Student: The target is a tetratricopeptide repeat protein from Pseudomonadota: MRQVLEKLLQDGKDDALLRFTLGSICLQEADLETALAHVERAIAFDPDYSAAWKLRGAILHKLARFEEAIQVWREGRAVAERKGDLQAAKEIGVFLKRLERQCIAANRND

The starting binder is an antibody Fv: VH: QVQLQQPGAEVVKPGASVRLSCKASGYTFTSYYMNWVKQRPGQGLEWIGNIDPGNGRINHNEKFKSKATLTADTSSSTAYMQLSSLTSDDSAVYYCARSGRGMSLFKYWGQGTTLTVSS VL: DVQMTQSPASLSVSVGETVTITCRASENIYNALAWYQQKQGKSPQLLVYAASYLAAGVPSRFSGSGSGTQYSLKINSLQSEDFGSYYCQHDFKFPYTFGSGTKLEIK

Here is the predicted structure of the unmutated complex.
């Protein structure tokens, strides 16, 4: 499936949904830097794409880039709230709170 | 123990450039963002930007993007900030400050470099 | 940008008194707030992070509180070494910004 979607991209079928889908697949395959590049392009196409903001933070979290993951999820939650996507806002909020608590604990021991 | 060493003072002429240094010790240099903060005499604090020394990623305050260039040398555990096209408005104390784990709380600060731009 | 409105600008108080300093953010910052102490001629020192967590080595007479847009730093039983300037700072989103400061003077 990844190769088919990459062919569509090469053929000029570039849009937010294709980029998000490729980002999701690359994440499942643990190709984290490629996944991040795709999801960043999805957000460039559609800055109101709540699912892409959630995915971007998840990829950054897997990369152990925690300050960036927090920043991305904070912005993603704000986007979801503005467009009324209450489920996305709640999901991002849970991930964000969990990561912030981990960072608070780590900083207590620093 | 964590330490951030900065030169105490720099005196430069208007229009010149200067490179301020911040030598880190006592921790893994590549594991934390290094931040730069400006304080003009009798004024508050302004965040200039930060750099991740592990991958070179930079975040700028847009106010300073054309003024300040951030770099890091992992072999010497030293962060640098170059300030260009200096004017009297650039006269200030400049601090480096290390971020916390995953958060931009500044537990460790350098002692600051006092930059004087004088004709 | 998030603006931090800090008050009061200055206080003159006696040793042993309790003081409260406040910061208001121009938008919800979700407890992404730190407090710093800066003594004359010295660099800032972290007191509180994440609105309410005391940094290591900070005396328990300091405490942070608040949520949303409203945050406070409280100093119980003020000591002579507590005079200086205090700043709030958010780390919610770029650019990070500081409050204008509160100068705490001993009466």
């Amino acid at each position: 499936m990844r190769q088919v979607l990459e062919k569509l991209l090469q053929d000029g079928k570039d849009d937010a949904l294709l980029r998000f889908t490729l980002g999701s697949i690359c994440l499942q395959e643990a190709d984290l830097e490629t996944a991040l590049a795709h999801v960043e392009r999805a957000i460039a196409f559609d800055p109101d794409y709540s699912a892409a903001w959630k995915l971007r933070g998840a990829i950054l979290h897997k990369l152990a880039r925690f300050e960036e993951a927090i920043q991305v999820w904070r912005e993603g939650r704000a986007v979801a709230e503005r467009k009324g996507d209450l489920q996305a806002a709640k999901e991002i909020g849970v991930f964000l709170k969990r990561l912030e608590r981990q960072c608070i604990a780590a900083n207590r021991n620093d | 123990q964590v330490q951030l060493q900065q030169p105490g003072a720099e005196v430069v002429k208007p229009g010149a450039s200067v490179r301020l240094s911040c030598k880190a010790s006592g921790y893994t240099f590549t594991s934390y963002y290094m931040n730069w903060v400006k304080q003009r005499p009798g004024q508050g604090l302004e965040w200039i930007g930060n750099i991740d020394p592990g991958n070179g990623r930079i975040n700028h305050n847009e106010k300073f993007k054309s003024k300040a260039t951030l770099t890091a040398d992992t072999s010497s555990s030293t962060a640098y900030m170059q300030l260009s096209s200096l004017t009297s408005d650039d006269s200030a104390v400049y601090y480096c400050a290390r971020s916390g784990r995953g958060m931009s709380l500044f537990k460790y600060w350098g002692q600051g470099t006092t930059l004087t731009v004088s004709s | 940008d998030v603006q931090m409105t800090q008050s009061p600008a200055s206080l003159s108080v006696s040793v042993g008194e309790t003081v409260t300093i406040t910061c208001r953010a121009s938008e919800n910052i979700y407890n992404a707030l730190a407090w710093y102490q800066q003594k004359q001629g010295k660099s800032p020192q972290l007191l509180v992070y994440a609105a309410s967590y005391l940094a290591a080595g900070v005396p328990s007479r300091f405490s942070g509180s608040g949520s949303g847009t409203q945050y406070s730093l409280k100093i119980n039983s003020l000591q002579s070494e507590d005079f200086g300037s205090y700043y709030c700072q958010h780390d919610f989103k770029f650019p990070y910004t500081f409050g204008s400061g509160t100068k705490l003077e001993i009466k």

Where do they meet?

Tutor: On a mostly helical surface. The target's acidic Glu67 and Glu68 sit near Arg65, while its Gln71, Arg74 and Arg77 face the light chain. The third heavy-chain loop, CDR-H3, lies along the target's final stretch, from Cys103 and Ile104 to the terminal Asp110. Numbering is sequential along each chain, not by an antibody scheme. All structures and outcomes here are computed predictions, and real binding may differ.

Student: What does heavy-chain Y108M do? That CDR-H3 tyrosine only grazes the target's Asp110.

Tutor: The variant is a poorer predicted binder than the starting design, and its pose is uncertain. So slight a contact hardly explains this; the ring may instead support the loop.

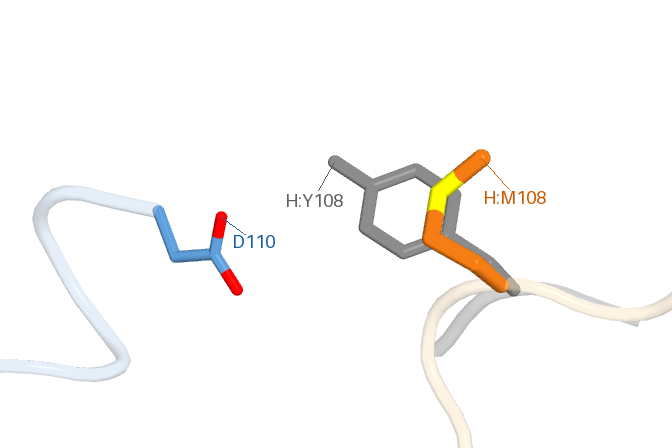
Heavy-chain Y108M is overlaid on the earlier pose near target Asp110, with the old side chain gray, the new one orange and target residues blue. Here and below, any dashes link polar atoms that lie close in one sampled model; the text counts only contacts that most of the models share.

Student: And heavy-chain G102F? This CDR-H3 glycine lightly touches the target's Phe66, Glu67, Ile70 and Cys103.

Tutor: It underperforms the starting design in silico, with no reliable placement on the target. A phenyl ring might seem suited to those largely nonpolar neighbours, but there may be no room for it.

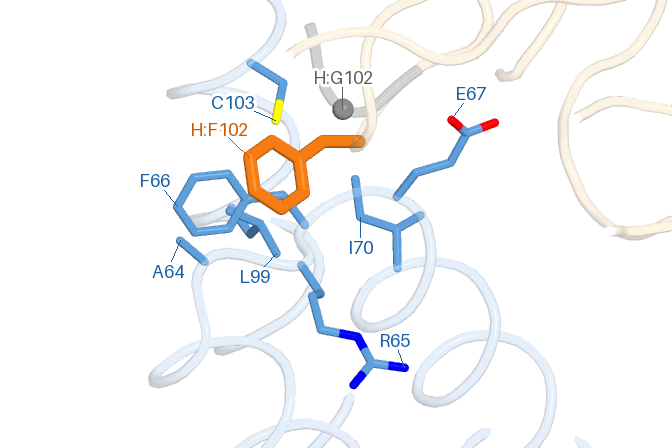
Heavy-chain G102F is overlaid on the earlier pose near target Phe66, Glu67, Ile70 and Cys103.

Student: Suppose heavy-chain G102K comes with light-chain Y53D, replacing a CDR-L2 tyrosine that rests against the target's Ile104 and Arg108.

Tutor: That pair gives a poorer predicted binder, without a dependable pose. Both mutations put charges near nonpolar surface, which could be costly, but their effects can't be separated.

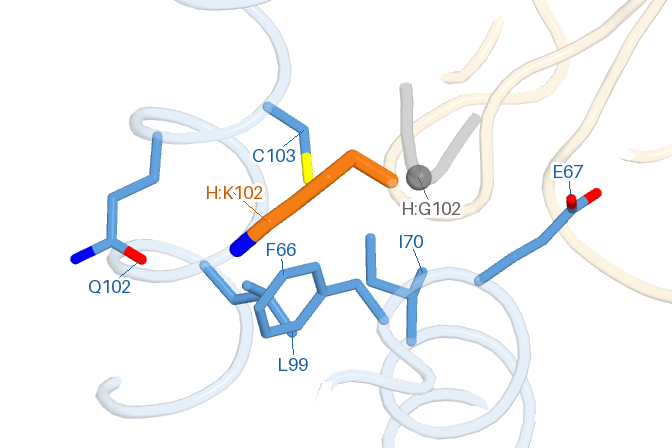
Heavy-chain G102K is overlaid on the earlier pose near target Phe66, Leu99 and Cys103.

Student: What about the smaller step of heavy-chain G102A, beside the same target patch?

Tutor: Alanine also underperforms in silico and leaves the pose unresolved. Since one methyl group is enough, I infer that the loop needs either a very close approach or a backbone shape that glycine adopts most easily.

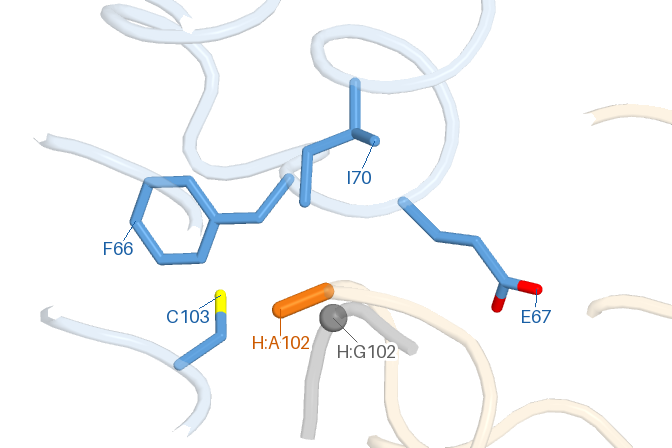
Heavy-chain G102A is overlaid on the earlier pose near target Phe66, Glu67, Ile70 and Cys103.

Student: How do light-chain Y53Q and D91W fare? The tyrosine meets target Ile104 and Arg108, and the CDR-L3 aspartate makes a backbone hydrogen bond to target Arg74.

Tutor: Together they make a poorer predicted binder, with no trustworthy contacts to inspect. Lost aromatic packing or crowding by tryptophan could be responsible.

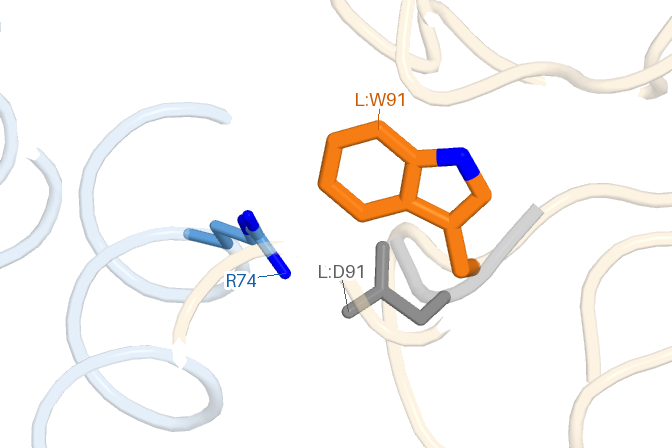
Light-chain D91W is shown with target Arg74.

Student: Heavy-chain Y108R puts a positive charge where tyrosine brushes the target's Asp110. What happens?

Tutor: It underperforms in silico, so the starting design remains the best so far. No clear pose emerges to support a salt bridge. As with methionine, the cost may be losing a ring that braces the antibody.

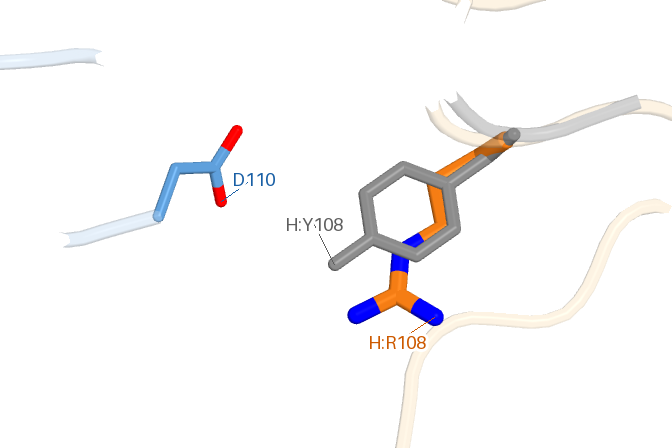
Heavy-chain Y108R is overlaid on the earlier pose near target Asp110.

Student: What about light-chain F92Y? This CDR-L3 phenylalanine lies against target Arg74 and makes backbone hydrogen bonds to it and to target Gln71.

Tutor: This is a far better predicted binder and becomes the best design so far. Tyrosine keeps the same contacts, so they don't explain the large gain. Its hydroxyl may suit the polar, arginine-rich surroundings while the ring preserves the packing.

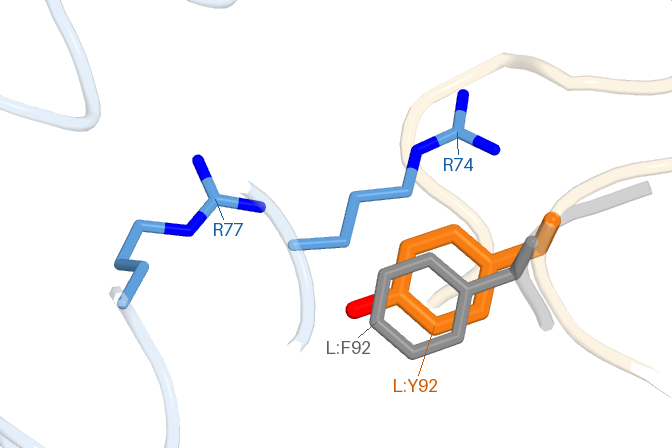
Light-chain F92Y is shown with target Arg74 and Arg77.

Student: With that carried forward, consider heavy-chain R98V and R101N in CDR-H3. The first arginine forms a salt bridge with target Asp110; the second contacts target Phe66 and Ala106 and makes a backbone hydrogen bond to target Asn107.

Tutor: The variant underperforms by a wide margin in silico and can't be placed reliably. Valine cannot keep the salt bridge, and asparagine offers less packing surface; either might matter.

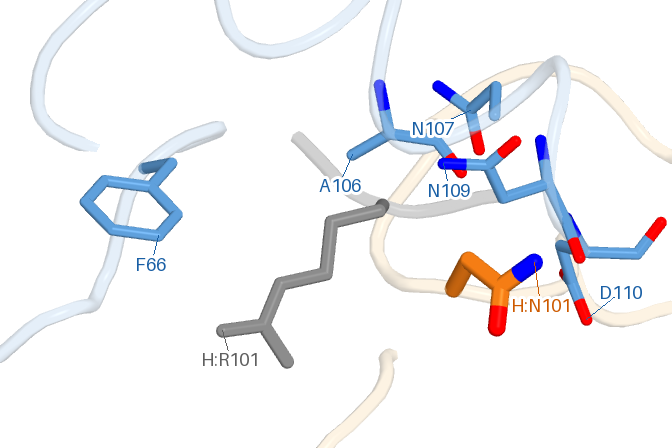
Heavy-chain R101N is overlaid on the earlier pose near target Phe66, Ala106 and Asn107.

Student: And heavy-chain K107Y? That CDR-H3 lysine leans on the target's Asp110 and hydrogen-bonds to its backbone.

Tutor: The result is a far poorer predicted binder with an uncertain pose. A flexible, positive side chain probably suits the target's acidic end better than a rigid, neutral ring.

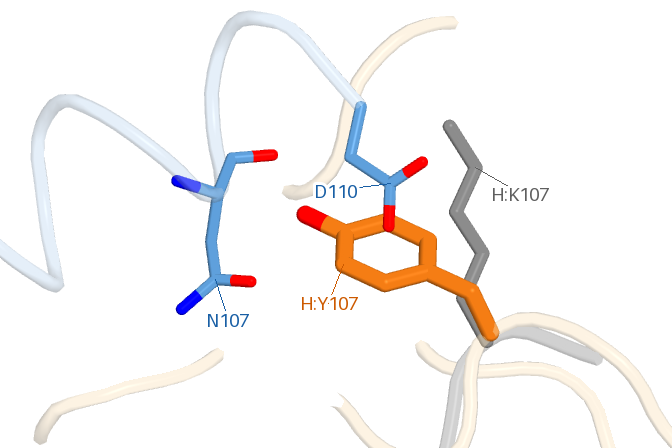
Heavy-chain K107Y is overlaid on the earlier pose near target Asn107 and Asp110.

Student: Heavy-chain Met103, also in CDR-H3, nestles against the target's Cys103 and Ile104. What does M103N do?

Tutor: It greatly underperforms in silico, and no convincing pose appears. Asparagine is shorter and polar, so it likely covers that hydrophobic patch poorly.

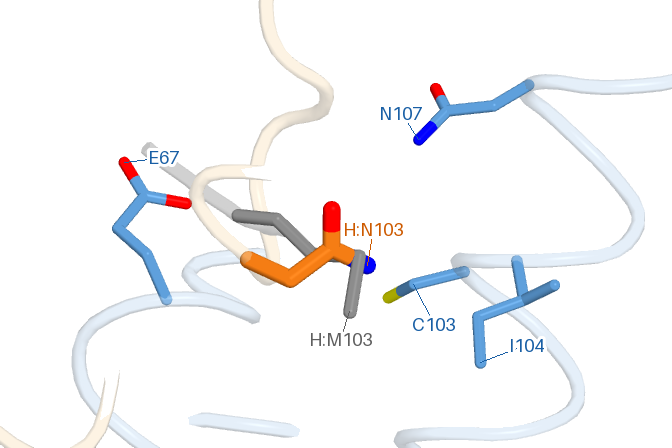
Heavy-chain M103N is shown with target Cys103, Ile104 and Asn107.

Student: How about heavy-chain G100S, at a CDR-H3 glycine that just reaches the target's Asn107?

Tutor: Serine makes a far poorer predicted binder, again without a settled pose. The glycine's faint contact doesn't account for that. Its backbone freedom may be what lets the loop turn.

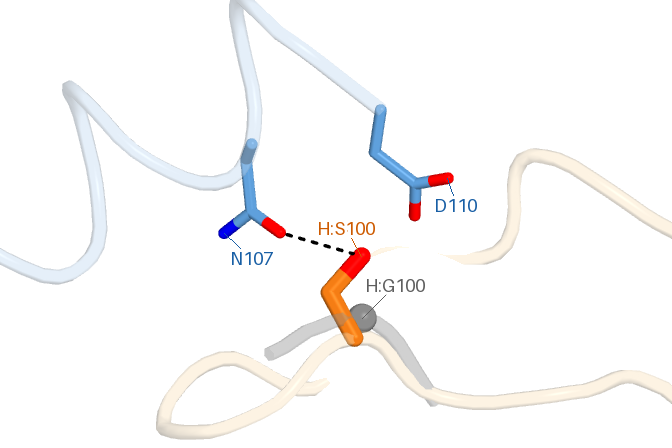
Heavy-chain G100S is shown with target Asn107 and Asp110.

Student: What if heavy-chain M103Y puts a ring where methionine meets target Cys103 and Ile104?

Tutor: It underperforms the best design so far in silico. Tyrosine keeps both contacts and reaches target Glu100. Heavy-chain Tyr33 gains packing on target Glu67 but loses its hydrogen bond to target Glu68. The target's Asn107 gains a bond from heavy-chain Lys107 to its backbone but loses contact with heavy-chain Leu105. The bulkier ring seems to shift its neighbours, so added local contact needn't help overall.

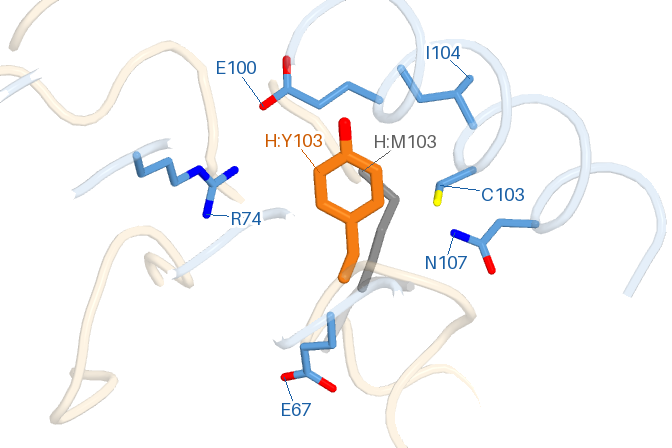
Heavy-chain M103Y is shown with target Glu100, Cys103 and Ile104.

Student: Take light-chain D91N and F94W in CDR-L3. The aspartate has its backbone bond to target Arg74, and the phenylalanine skims target Gln71.

Tutor: This variant is a poorer predicted binder. Asparagine keeps the bond, while tryptophan contacts target Glu67, Glu68 and Gln71, with a backbone bond to the last. Heavy-chain Tyr32 now touches target Asp110, and heavy-chain Arg101 trades packing on target Ala106 for a backbone bond with target Glu67. The target's Glu68 escapes the like charge of heavy-chain Asp52 but loses its bond to heavy-chain Tyr33. The rearrangement may cost more than it gains, though neither mutation can be singled out.

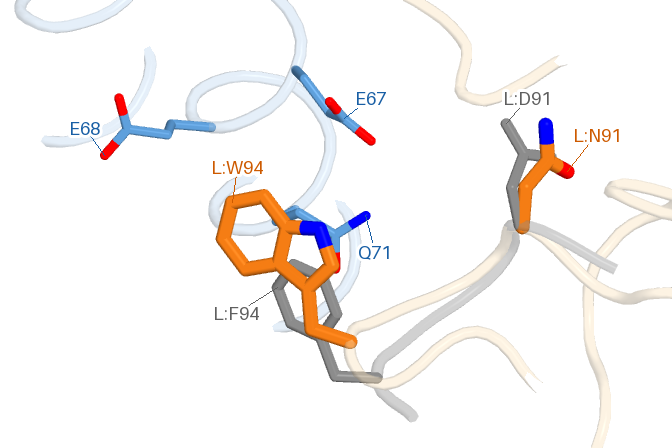
Light-chain F94W and D91N are shown with target Glu67, Glu68 and Gln71.

Student: What about heavy-chain R57N with L105I? The CDR-H2 arginine forms a salt bridge with target Glu68 while lying near target Arg56 and Arg65. The CDR-H3 leucine rests on target Asn107.

Tutor: The pair outperforms in silico, and both mutations join the best design so far. Asparagine hydrogen-bonds to target Glu68, and isoleucine keeps the leucine's contact. Relieving repulsion between positive charges while retaining a polar contact is a plausible reason, but isoleucine may contribute too.

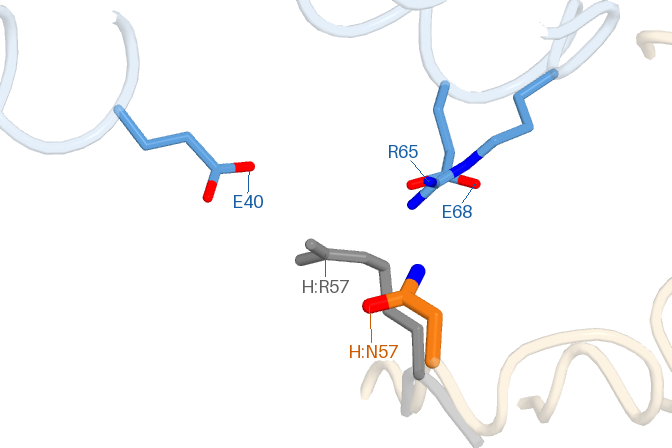
Heavy-chain R57N is shown with target Arg65 and Glu68.

Student: From there, what do light-chain Y53W and Y92Q do? The first tyrosine contacts target Ile104 and Arg108; the second lies on target Arg74, with backbone bonds to it and target Gln71.

Tutor: They yield a poorer predicted binder. Tryptophan keeps the same partners. Glutamine touches and hydrogen-bonds to target Arg74, but that position's backbone bonds disappear. Target Glu67 gains packing from heavy-chain Tyr33 and a hydrogen bond from heavy-chain Ser99. I suspect a ring holds CDR-L3 in place better, although the tryptophan could also be at fault.

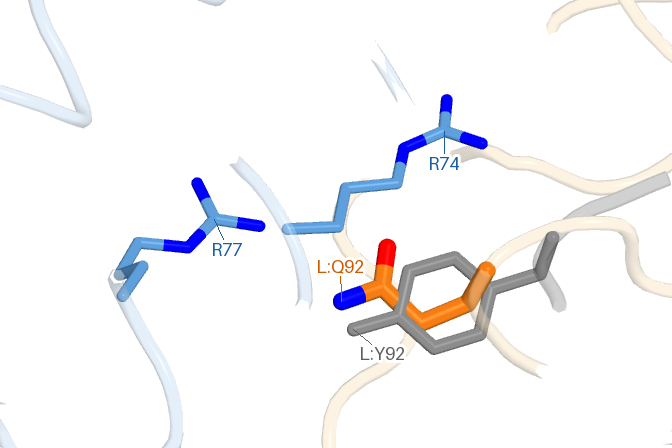
Light-chain Y92Q is shown with target Arg74 and Arg77.

Student: And heavy-chain Y32R with R101Q? The CDR-H1 tyrosine has no consistent target contact. The arginine touches target Ala106 and makes a backbone bond to target Asn107.

Tutor: This is a better predicted binder, so both are carried forward. The new arginine forms a salt bridge with target Asp110, while glutamine keeps the old contacts and also meets target Phe66. In effect, a positive charge moves to where it has an acidic partner. That may explain the gain, though neither mutation is isolated.

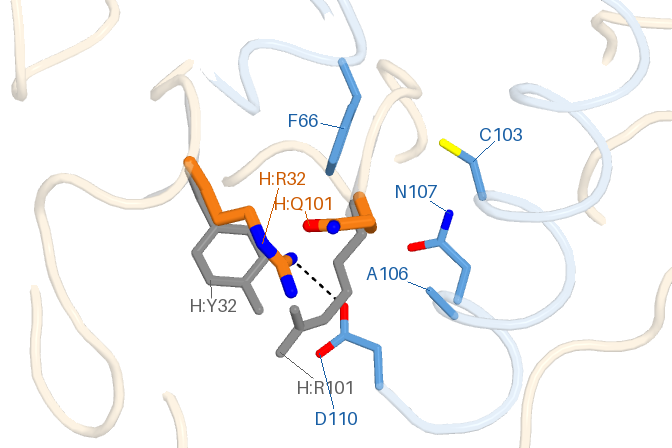
Heavy-chain R101Q and Y32R are shown with target Phe66, Ala106, Asn107 and Asp110.

Student: What about heavy-chain Y33A with G102K? That CDR-H1 tyrosine presses against and hydrogen-bonds to target Glu68, and the glycine still grazes the patch around target Phe66.

Tutor: In silico, it underperforms the best design so far by a large margin. Alanine makes no lasting contact, while lysine lies against target Phe66 and Cys103. Heavy-chain Met103 loses target Ile104, and light-chain Asp91 loses a backbone bond to target Gln71. Lysine may displace the loop, consistent with the other replacements of this glycine, but the missing tyrosine could matter as much.

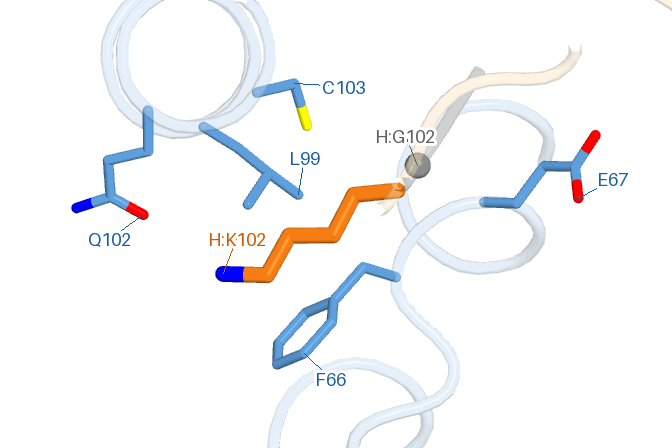
Heavy-chain G102K is shown with target Phe66, Glu67 and Cys103.

Student: Which design comes out best overall?

Tutor: The one with heavy-chain Y32R, R57N, R101Q and L105I plus light-chain F92Y. It is a far better predicted binder than the start, with a confidently modelled interface: VH: QVQLQQPGAEVVKPGASVRLSCKASGYTFTSRYMNWVKQRPGQGLEWIGNIDPGNGNINHNEKFKSKATLTADTSSSTAYMQLSSLTSDDSAVYYCARSGQGMSIFKYWGQGTTLTVSS VL: DVQMTQSPASLSVSVGETVTITCRASENIYNALAWYQQKQGKSPQLLVYAASYLAAGVPSRFSGSGSGTQYSLKINSLQSEDFGSYYCQHDYKFPYTFGSGTKLEIK

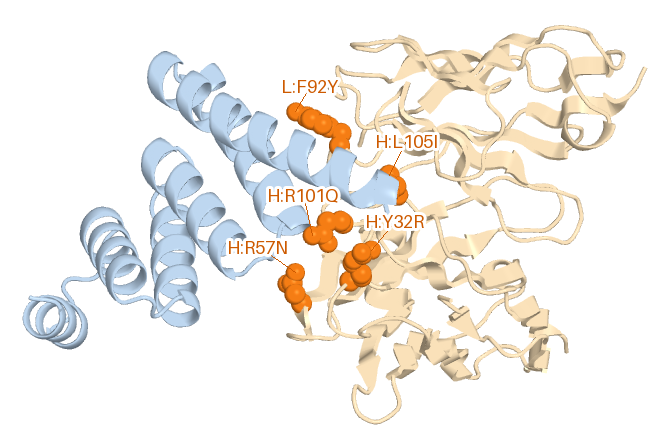
The final complex shows the target in pale blue, the binder in pale orange and side chains that differ from the start as orange spheres.

Student: So what does this target want from a binder?

Tutor: The predictions favor positive side chains around the target's Asp110, supplied by heavy-chain Arg32, Arg98 and Lys107. They favor nonpolar cover for target Ile104, from heavy-chain Met103 and light-chain Tyr49, Ala50 and Tyr53. Against target Arg74 they favor light-chain Tyr92, the only gain traced to a single mutation.

Neutral hydrogen-bonding groups serve the target's acidic pair: heavy-chain Ser104 and light-chain Tyr96 at Glu67, and heavy-chain Tyr33 at Glu68. Neutral amides also appear to suit heavy-chain 57, near the target's arginines, and heavy-chain 101, though that evidence comes from paired mutations.

The predictions disfavor replacing heavy-chain Gly100, Gly102 or Tyr108, however little they touch the target. They also argue against removing positive charge near the target's end, or exchanging heavy-chain Met103 for a short polar group or a bulky ring.